# Side-chain swaps in a minibinder against an ESAT-6-like protein

The site on this ESAT-6-like protein from Mycolicibacterium is a long helical surface where aliphatic and aromatic side chains lie among charged ones. A binder has to cover the greasy parts without stranding charges away from water. All structures and binding effects here are computed, not measured.

Target sequence: MAADEVRVNAHEAFNTAHVVANHAQELHEELQRLTQEWANLSHGWQGVAASAYTQSWEEWQEGARKIVDVLSDEAEKLARAAAMYDETDSSSAHALNELDL

The starting binder, 74 residues forming two helices: SSKLKELLEEALSARDDAEEMLEELYEIIDDMDDSGEEGYSLLSESARRFLDAPAESFSELFEAREELAEEADD

Backbone model:
């Protein structure tokens, strides 16, 4: 029962990681659309207010890119952790076989 | 299994980092809204809505990791 529960949780973690990785890809594409919207809105806008807002927007845009990258990285780490947990379970079974009872 | 424990410890640190990063990004949007440029309020609203998805996805990831960590800690 405990081994079966662990296997179910590892499969669920793999599924979560896959779903989130797909979401991160979609978010990269949506961020590109927001960047284009910014370019369209800011076209020809000049002056002190424009410079200040542009600076904040560019800071936000870079941070948004980083957080989506972190999301992708964390999804990969979750998938890897799930795989290692399943491998640990297999290593325990292997150790029992080495006793050759 | 020390490798698995290392990965799980990294995940706990990453949760704190992700929450700080999201907080900073929401604060930048608030600053842009406070700048008072009416034509850009729709962009600021879109940027805020954009952040809701990664915030939710991080919650899902960290919940899944907590469940794995509990199973590994037995």
């Amino acid at each position: 029962m405990a081994a079966d529960e662990v296997r179910v949780n590892a499969h669920e973690a793999f599924n979560t990681a896959h779903v989130v990785a797909n979401h991160a890809q979609e978010l990269h594409e949506e961020l590109q659309r927001l960047t284009q919207e910014w370019a369209n809105l800011s076209h020809g806008w000049q002056g002190v207010a424009a410079s200040a807002y542009t600076q904040s927007w560019e800071e936000w845009q870079e941070g948004a890119r980083k957080i989506v990258d972190v999301l992708s990285d964390e999804a990969e780490k979750l998938a890897r952790a799930a795989a290692m947990y399943d491998e640990t379970d297999s290593s325990s079974a292997h150790a029992l076989n080495e006793l050759d009872l | 299994s020390s490798k698995l424990k290392e990965l799980l410890e990294e995940a706990l640190s990453a949760r704190d980092d992700a929450e700080e990063m999201l907080e900073e990004l929401y604060e930048i949007i608030d600053d842009m809204d406070d700048s008072g440029e009416e034509g850009y309020s729709l962009l600021s609203e879109s940027a805020r809505r954009f952040l809701d998805a990664p915030a939710e996805s991080f919650s899902e990831l960290f919940e899944a990791r907590e469940e794995l960590a509990e199973e590994a800690d037995d």

Each design adds script-chosen swaps to the parent, meaning the best design so far. Because swaps come in groups, explanations involving any single one are inferences.

## M21I, L25W, F50V

With M21I, L25W and F50V present, the binder's hold is predicted to loosen sharply. No reliable complex emerges. In the parent, Met21 and Leu25 meet target Ile67, while Phe50 nestles among target Leu27, Leu31, Leu34 and Trp60. Valine probably underfills that pocket, and tryptophan may crowd binder position 25.

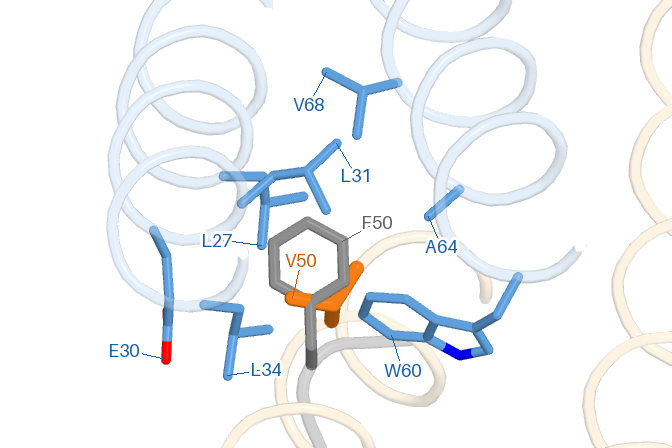
F50V amid target Leu27, Leu31, Leu34 and Trp60, with the old side chain gray, the new orange and target residues blue. The close-ups each come from a single predicted structure, whose polar contacts are dashed; the discussion ignores those that don't recur across predictions.

## E10Q, I28V, L51V

The binder bearing E10Q, I28V and L51V is predicted to underperform the parent. Its position 10 makes no lasting contact either way. Both valines still reach target Trp60, but each is a carbon smaller and may cover the ring less well.

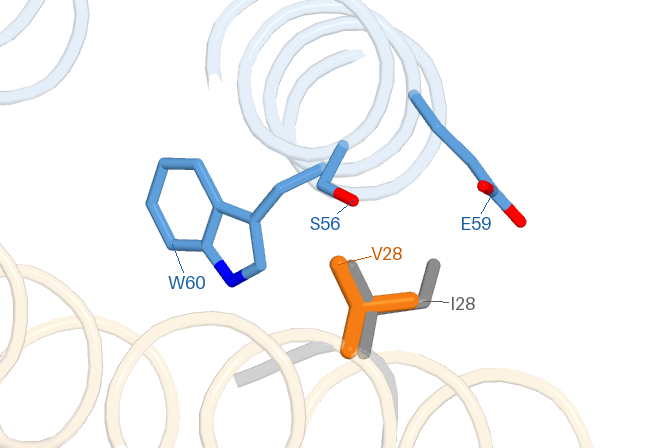
I28V beside target Ser56, Glu59 and Trp60.

## L7R, A14V, L25Y, D74E

The L7R, A14V, L25Y, D74E mutant is expected to bind less avidly than the parent. Binder Tyr25 loses leucine's contact with target Trp60, and Arg7 only grazes target Met84, so poorer hydrophobic packing is plausible. The other swaps leave their contacts unchanged.

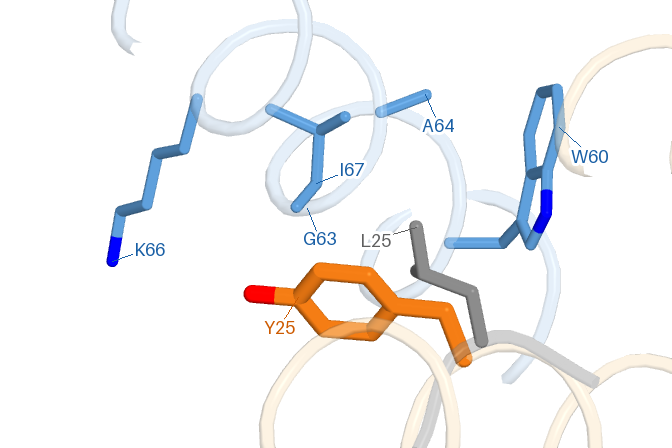
L25Y near target Trp60, Gly63 and Ile67.

## L22A, Y40L, L51Y, A64L

Binding-wise, the L22A, Y40L, L51Y, A64L variant is severely impaired in the prediction, with no dependable placement. The parent's Tyr40 lies among target Trp38, Trp45 and Tyr53. Leucine may fill that aromatic cluster poorly, while the larger binder residues at 51 and 64 could clash.

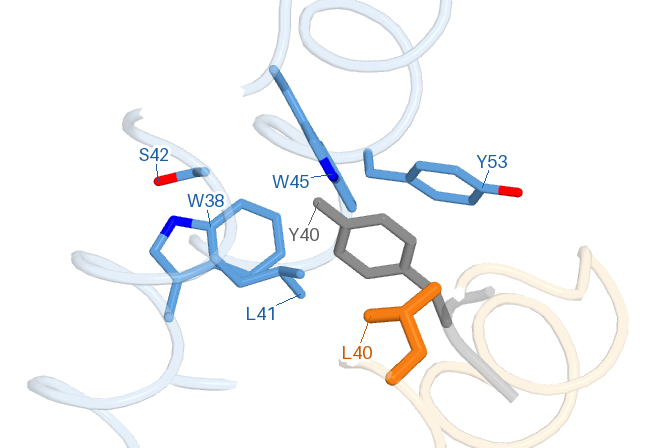
Y40L with target Trp38, Leu41, Trp45 and Tyr53.

## L7K, E37D, D74N

The L7K, E37D and D74N swaps leave predicted affinity about the same. Binder position 7 lets go of target Met84, and loop position 37 of target Trp45, suggesting that these contacts are dispensable. The binder's last residue stays unengaged.

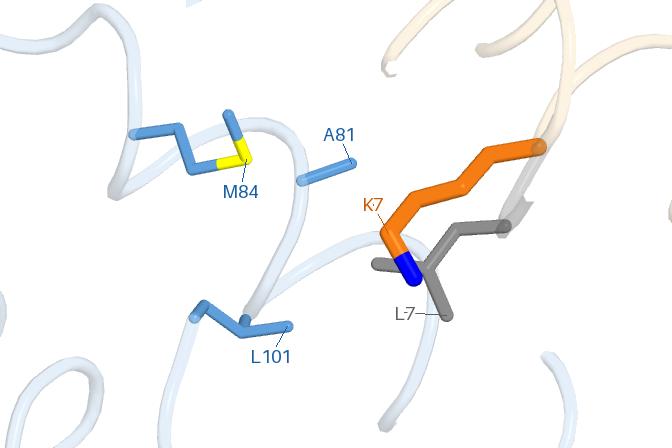
L7K near target Ala81, Met84 and Leu101.

## L22M, L25Q, L61T

With L22M, L25Q and L61T present, the modelled grip holds roughly steady. Binder Met22 still meets target Ile67, and Gln25 keeps leucine's neighbours while hydrogen-bonding to the backbone of target Trp60. Binder Thr61 loses target Val20 and Ala75, perhaps offset by the new hydrogen bonding.

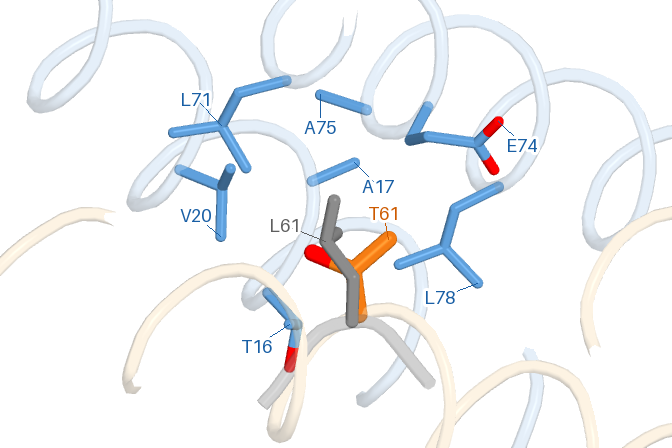
L61T among target Val20, Glu74, Ala75 and Leu78.

## R65A, E71S

The binder bearing R65A and E71S is predicted to outperform the parent, and both swaps carry forward. Binder Ser71 keeps the hydrogen bond to target Asn9 while removing a negative charge beside target Glu5, which plausibly relieves repulsion. Binder Ala65 gives up a salt bridge to target Glu74, but such bridges often barely repay their desolvation cost.

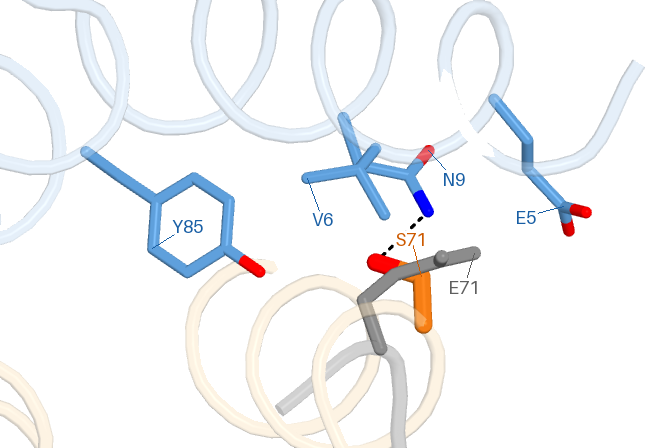
E71S beside target Glu5, Val6 and Asn9.

## I29E, S46G, F58W, E60D

The I29E, S46G, F58W, E60D mutant is expected to bind far less avidly than the parent. The binder shifts, with position 29 leaving target Trp60 for Tyr53 and position 58 losing target Val70. Its Gly46 and Asp60 stay peripheral, although both could destabilize helix 2.

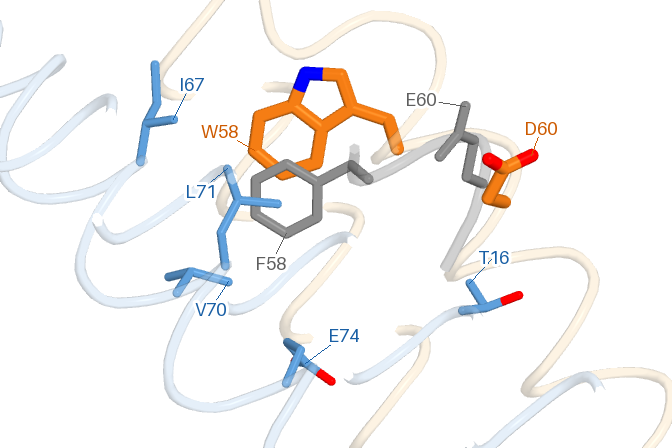
F58W and E60D with target Thr16, Ile67, Val70 and Leu71.

## L22M, G36H, L61E

For predicted binding, the L22M, G36H, L61E variant is badly impaired. Binder Met22, tolerated earlier, keeps its contact, and His36 settles against target Tyr53. The likelier culprit is binder Glu61, which brings charge to a largely nonpolar patch near target Glu74 and loses Ala17, Glu74, Ala75 and Leu78 on the target.

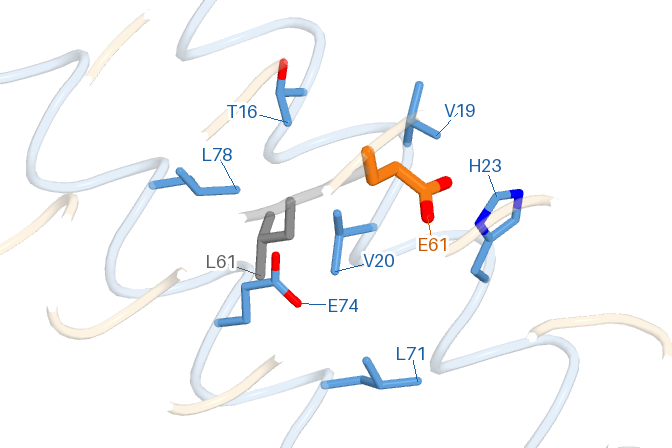
L61E near target Val19, Val20, Glu74 and Leu78.

## S46R, L51F

The S46R and L51F swaps severely compromise predicted affinity. Yet binder Arg46 gains salt bridges to target Glu30 and Glu37, and Phe51 reaches beyond target Trp60 to Ala64 and Ile67. Repulsion from target Arg33, or contacts lost by binder Leu25 and Ile28, may outweigh those gains.

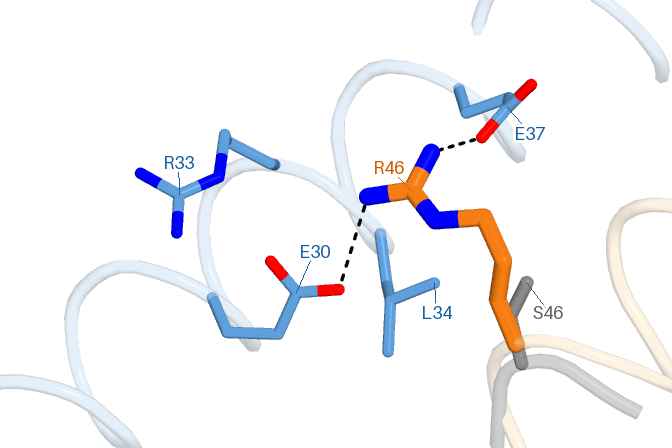
S46R with target Glu30, Arg33, Leu34 and Glu37.

## L4M, L25T, F58Y

With L4M, L25T and F58Y in place, the predicted hold is about unchanged, and the parent stays. Binder Met4 still covers target Tyr85, and Thr25 retains leucine's partners. Binder Tyr58 keeps its ring against target Val70 and Leu71, adding hydrogen bonds to the target backbone without evident net benefit.

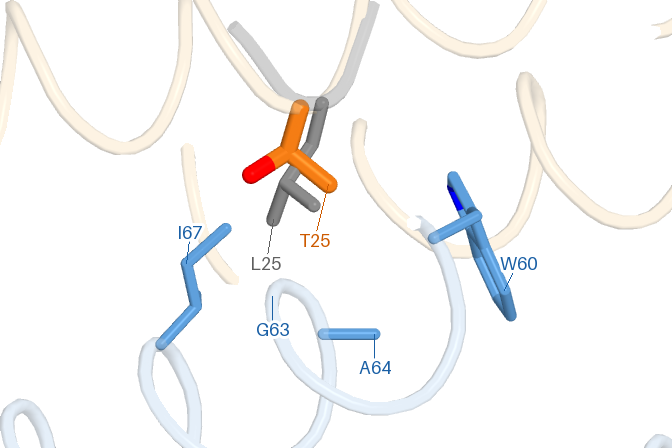
L25T beside target Trp60, Gly63 and Ile67.

## L25F, S35G, S46V, A65R

The binder bearing L25F, S35G, S46V and A65R is predicted to fall far below the parent. There is no trustworthy complex to inspect. The parent's Ser35 and Ser46 hardly reach the target, and the starting binder accommodates Arg65, so suspicion falls on another aromatic ring at 25.

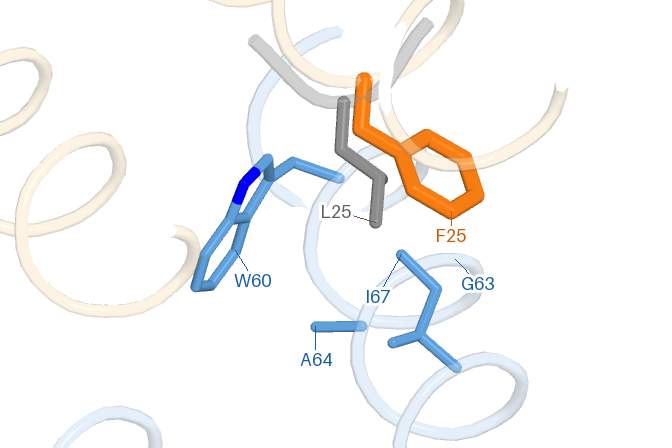
L25F with target Trp60, Gly63, Ala64 and Ile67.

## L8V, S13G, Y40F, S46A

The L8V, S13G, Y40F, S46A mutant is expected to bind more avidly and becomes the parent. Binder Phe40 loses tyrosine's hydrogen bonds to the backbone of target Leu41 and Ser42 but stays in the aromatic cluster, suggesting that the ring matters more than the hydroxyl. The other swapped residues make little or no contact, so contacts alone don't explain the gain.

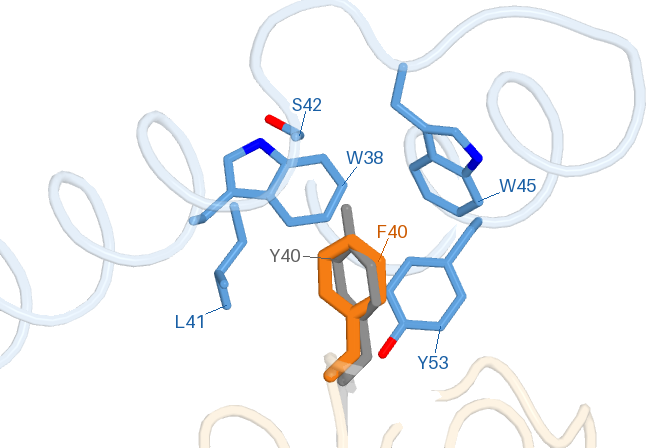
Y40F among target Trp38, Leu41, Ser42, Trp45 and Tyr53.

## A14N, F40W, F58V

Binding-wise, the A14N, F40W, F58V variant is predicted to be impaired. Binder Trp40 reaches target Trp57 but loses Leu41, Ser42 and Tyr53, while binder Val58 loses target Ile67 and Val70. A new hydrogen bond from binder Asn14 to target Glu74 apparently cannot compensate.

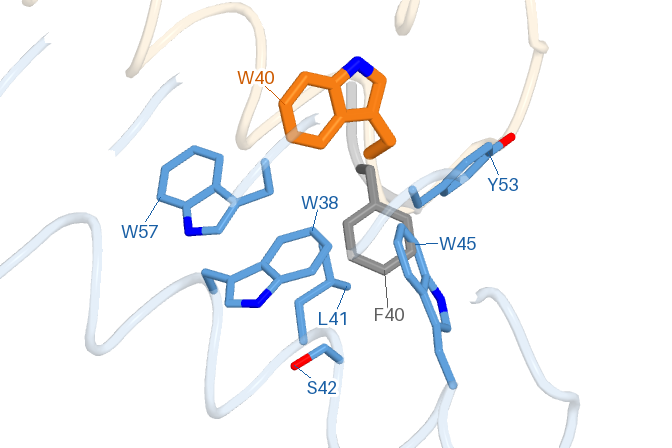
F40W near target Trp38, Trp45, Tyr53 and Trp57.

## L25W, E37G

The L25W and E37G swaps cut computed affinity sharply. Binder Gly37 loses target Trp45 and Tyr53, though losing contact there was tolerated with aspartate. Binder Trp25 keeps leucine's partners, but Met21 loses target Val70 and Phe58 loses target Ile67, as though the bulky ring disturbs nearby packing.

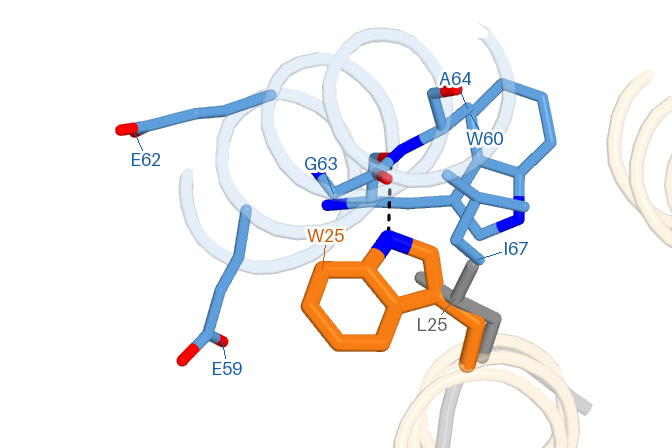
L25W beside target Trp60, Gly63 and Ile67.

## E10D, F40W, A64F, A65V

With E10D, F40W, A64F and A65V present, the modelled hold loosens greatly. Binder Trp40 again loses target Leu41 and Ser42, suggesting a poor fit. Binder Phe64 trades target Ala13 for Glu12, and binder Val65 leaves target Leu78. Binder Asp10 pairs with target Lys77 but also sits near the negative target Glu74.

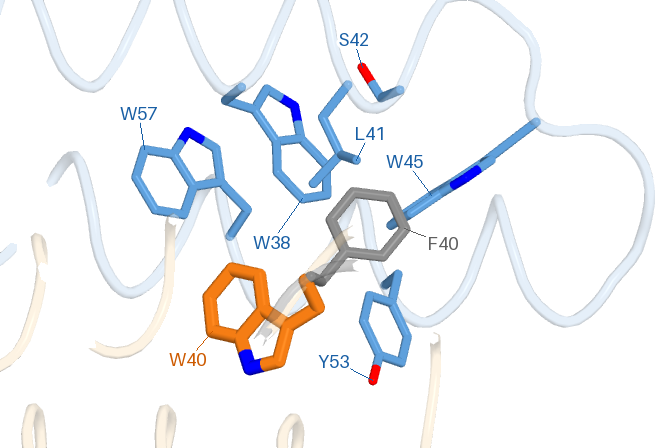
F40W with target Trp38, Leu41, Tyr53 and Trp57.

## L25I, L51N

The binder bearing L25I and L51N is predicted to underperform the parent. Its Ile25 keeps the same neighbours but loses a backbone hydrogen bond to target Trp60. Its Asn51 replaces hydrophobic packing against that tryptophan with a hydrogen bond, probably a poor exchange.

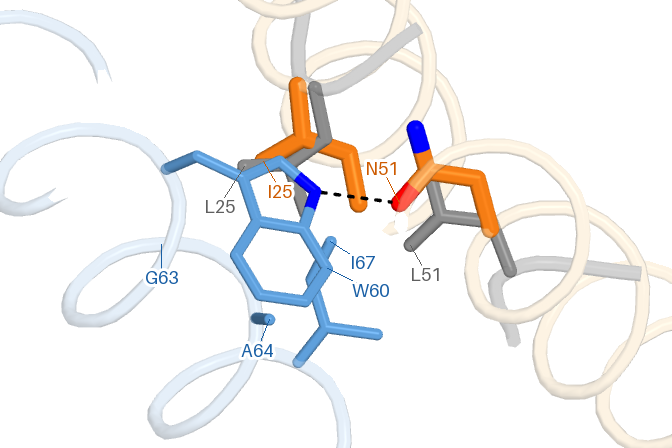
L25I and L51N around target Trp60, Gly63, Ala64 and Ile67.

## L12E, I29V, S57L

The L12E, I29V, S57L mutant is expected to bind more avidly than the parent, and its swaps are kept. Binder Leu57 retains target Val20 and Leu71 and adds His23, plausibly burying more greasy surface than serine can. Binder Val29 still touches target Trp60, while binder Glu12 replaces a leucine outside the interface.

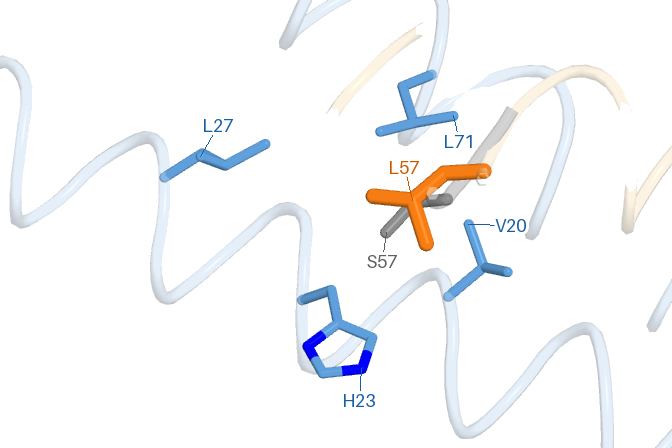
S57L among target Val20, His23, Leu27 and Leu71.

## What this target wants from a binder

The best design carries L8V, L12E, S13G, I29V, Y40F, S46A, S57L, R65A and E71S. It is predicted to be far better than the starting binder, with a confidently modelled interface.

Its sequence: SSKLKELVEEAEGARDDAEEMLEELYEIVDDMDDSGEEGFSLLSEAARRFLDAPAELFSELFEAAEELAESADD

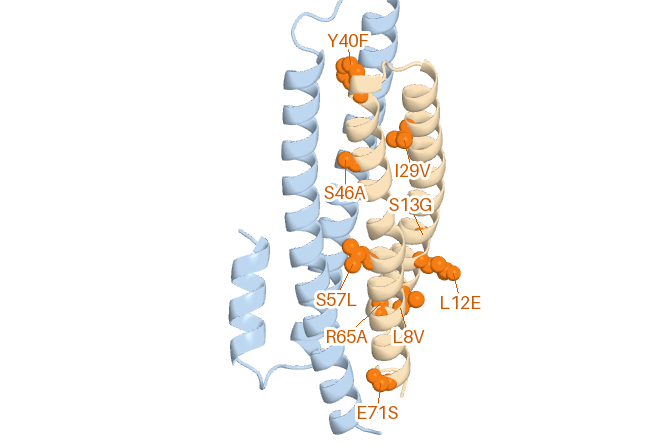
The final complex, with the target pale blue, the binder pale orange and side chains that differ from the start as orange spheres.

The predictions favor a continuous, closely fitted hydrophobic face. Binder Phe40 fills the target's aromatic cluster, Phe50 occupies its leucine-rich pocket, and Leu57, Phe58 and Leu61 cover the region around target Val20 and Leu71. Binder positions 25, 28, 29 and 51 surround target Trp60 with aliphatic side chains. Near target Glu5, the preference appears to be a small, neutral hydrogen-bonding residue at binder position 71.

Size seems to matter as much as hydrophobicity. On the binder, position 25 tolerates glutamine or threonine and 58 tolerates tyrosine. The predictions disfavor designs with aromatics at 25, leucine or tryptophan at 40, valine at 50, valine or tryptophan at 58, glutamate at 29 or 61, or any tested replacement for Leu51. None of these swaps is tested alone, so treat them as tendencies, and preserve packing before adding salt bridges or hydrogen bonds.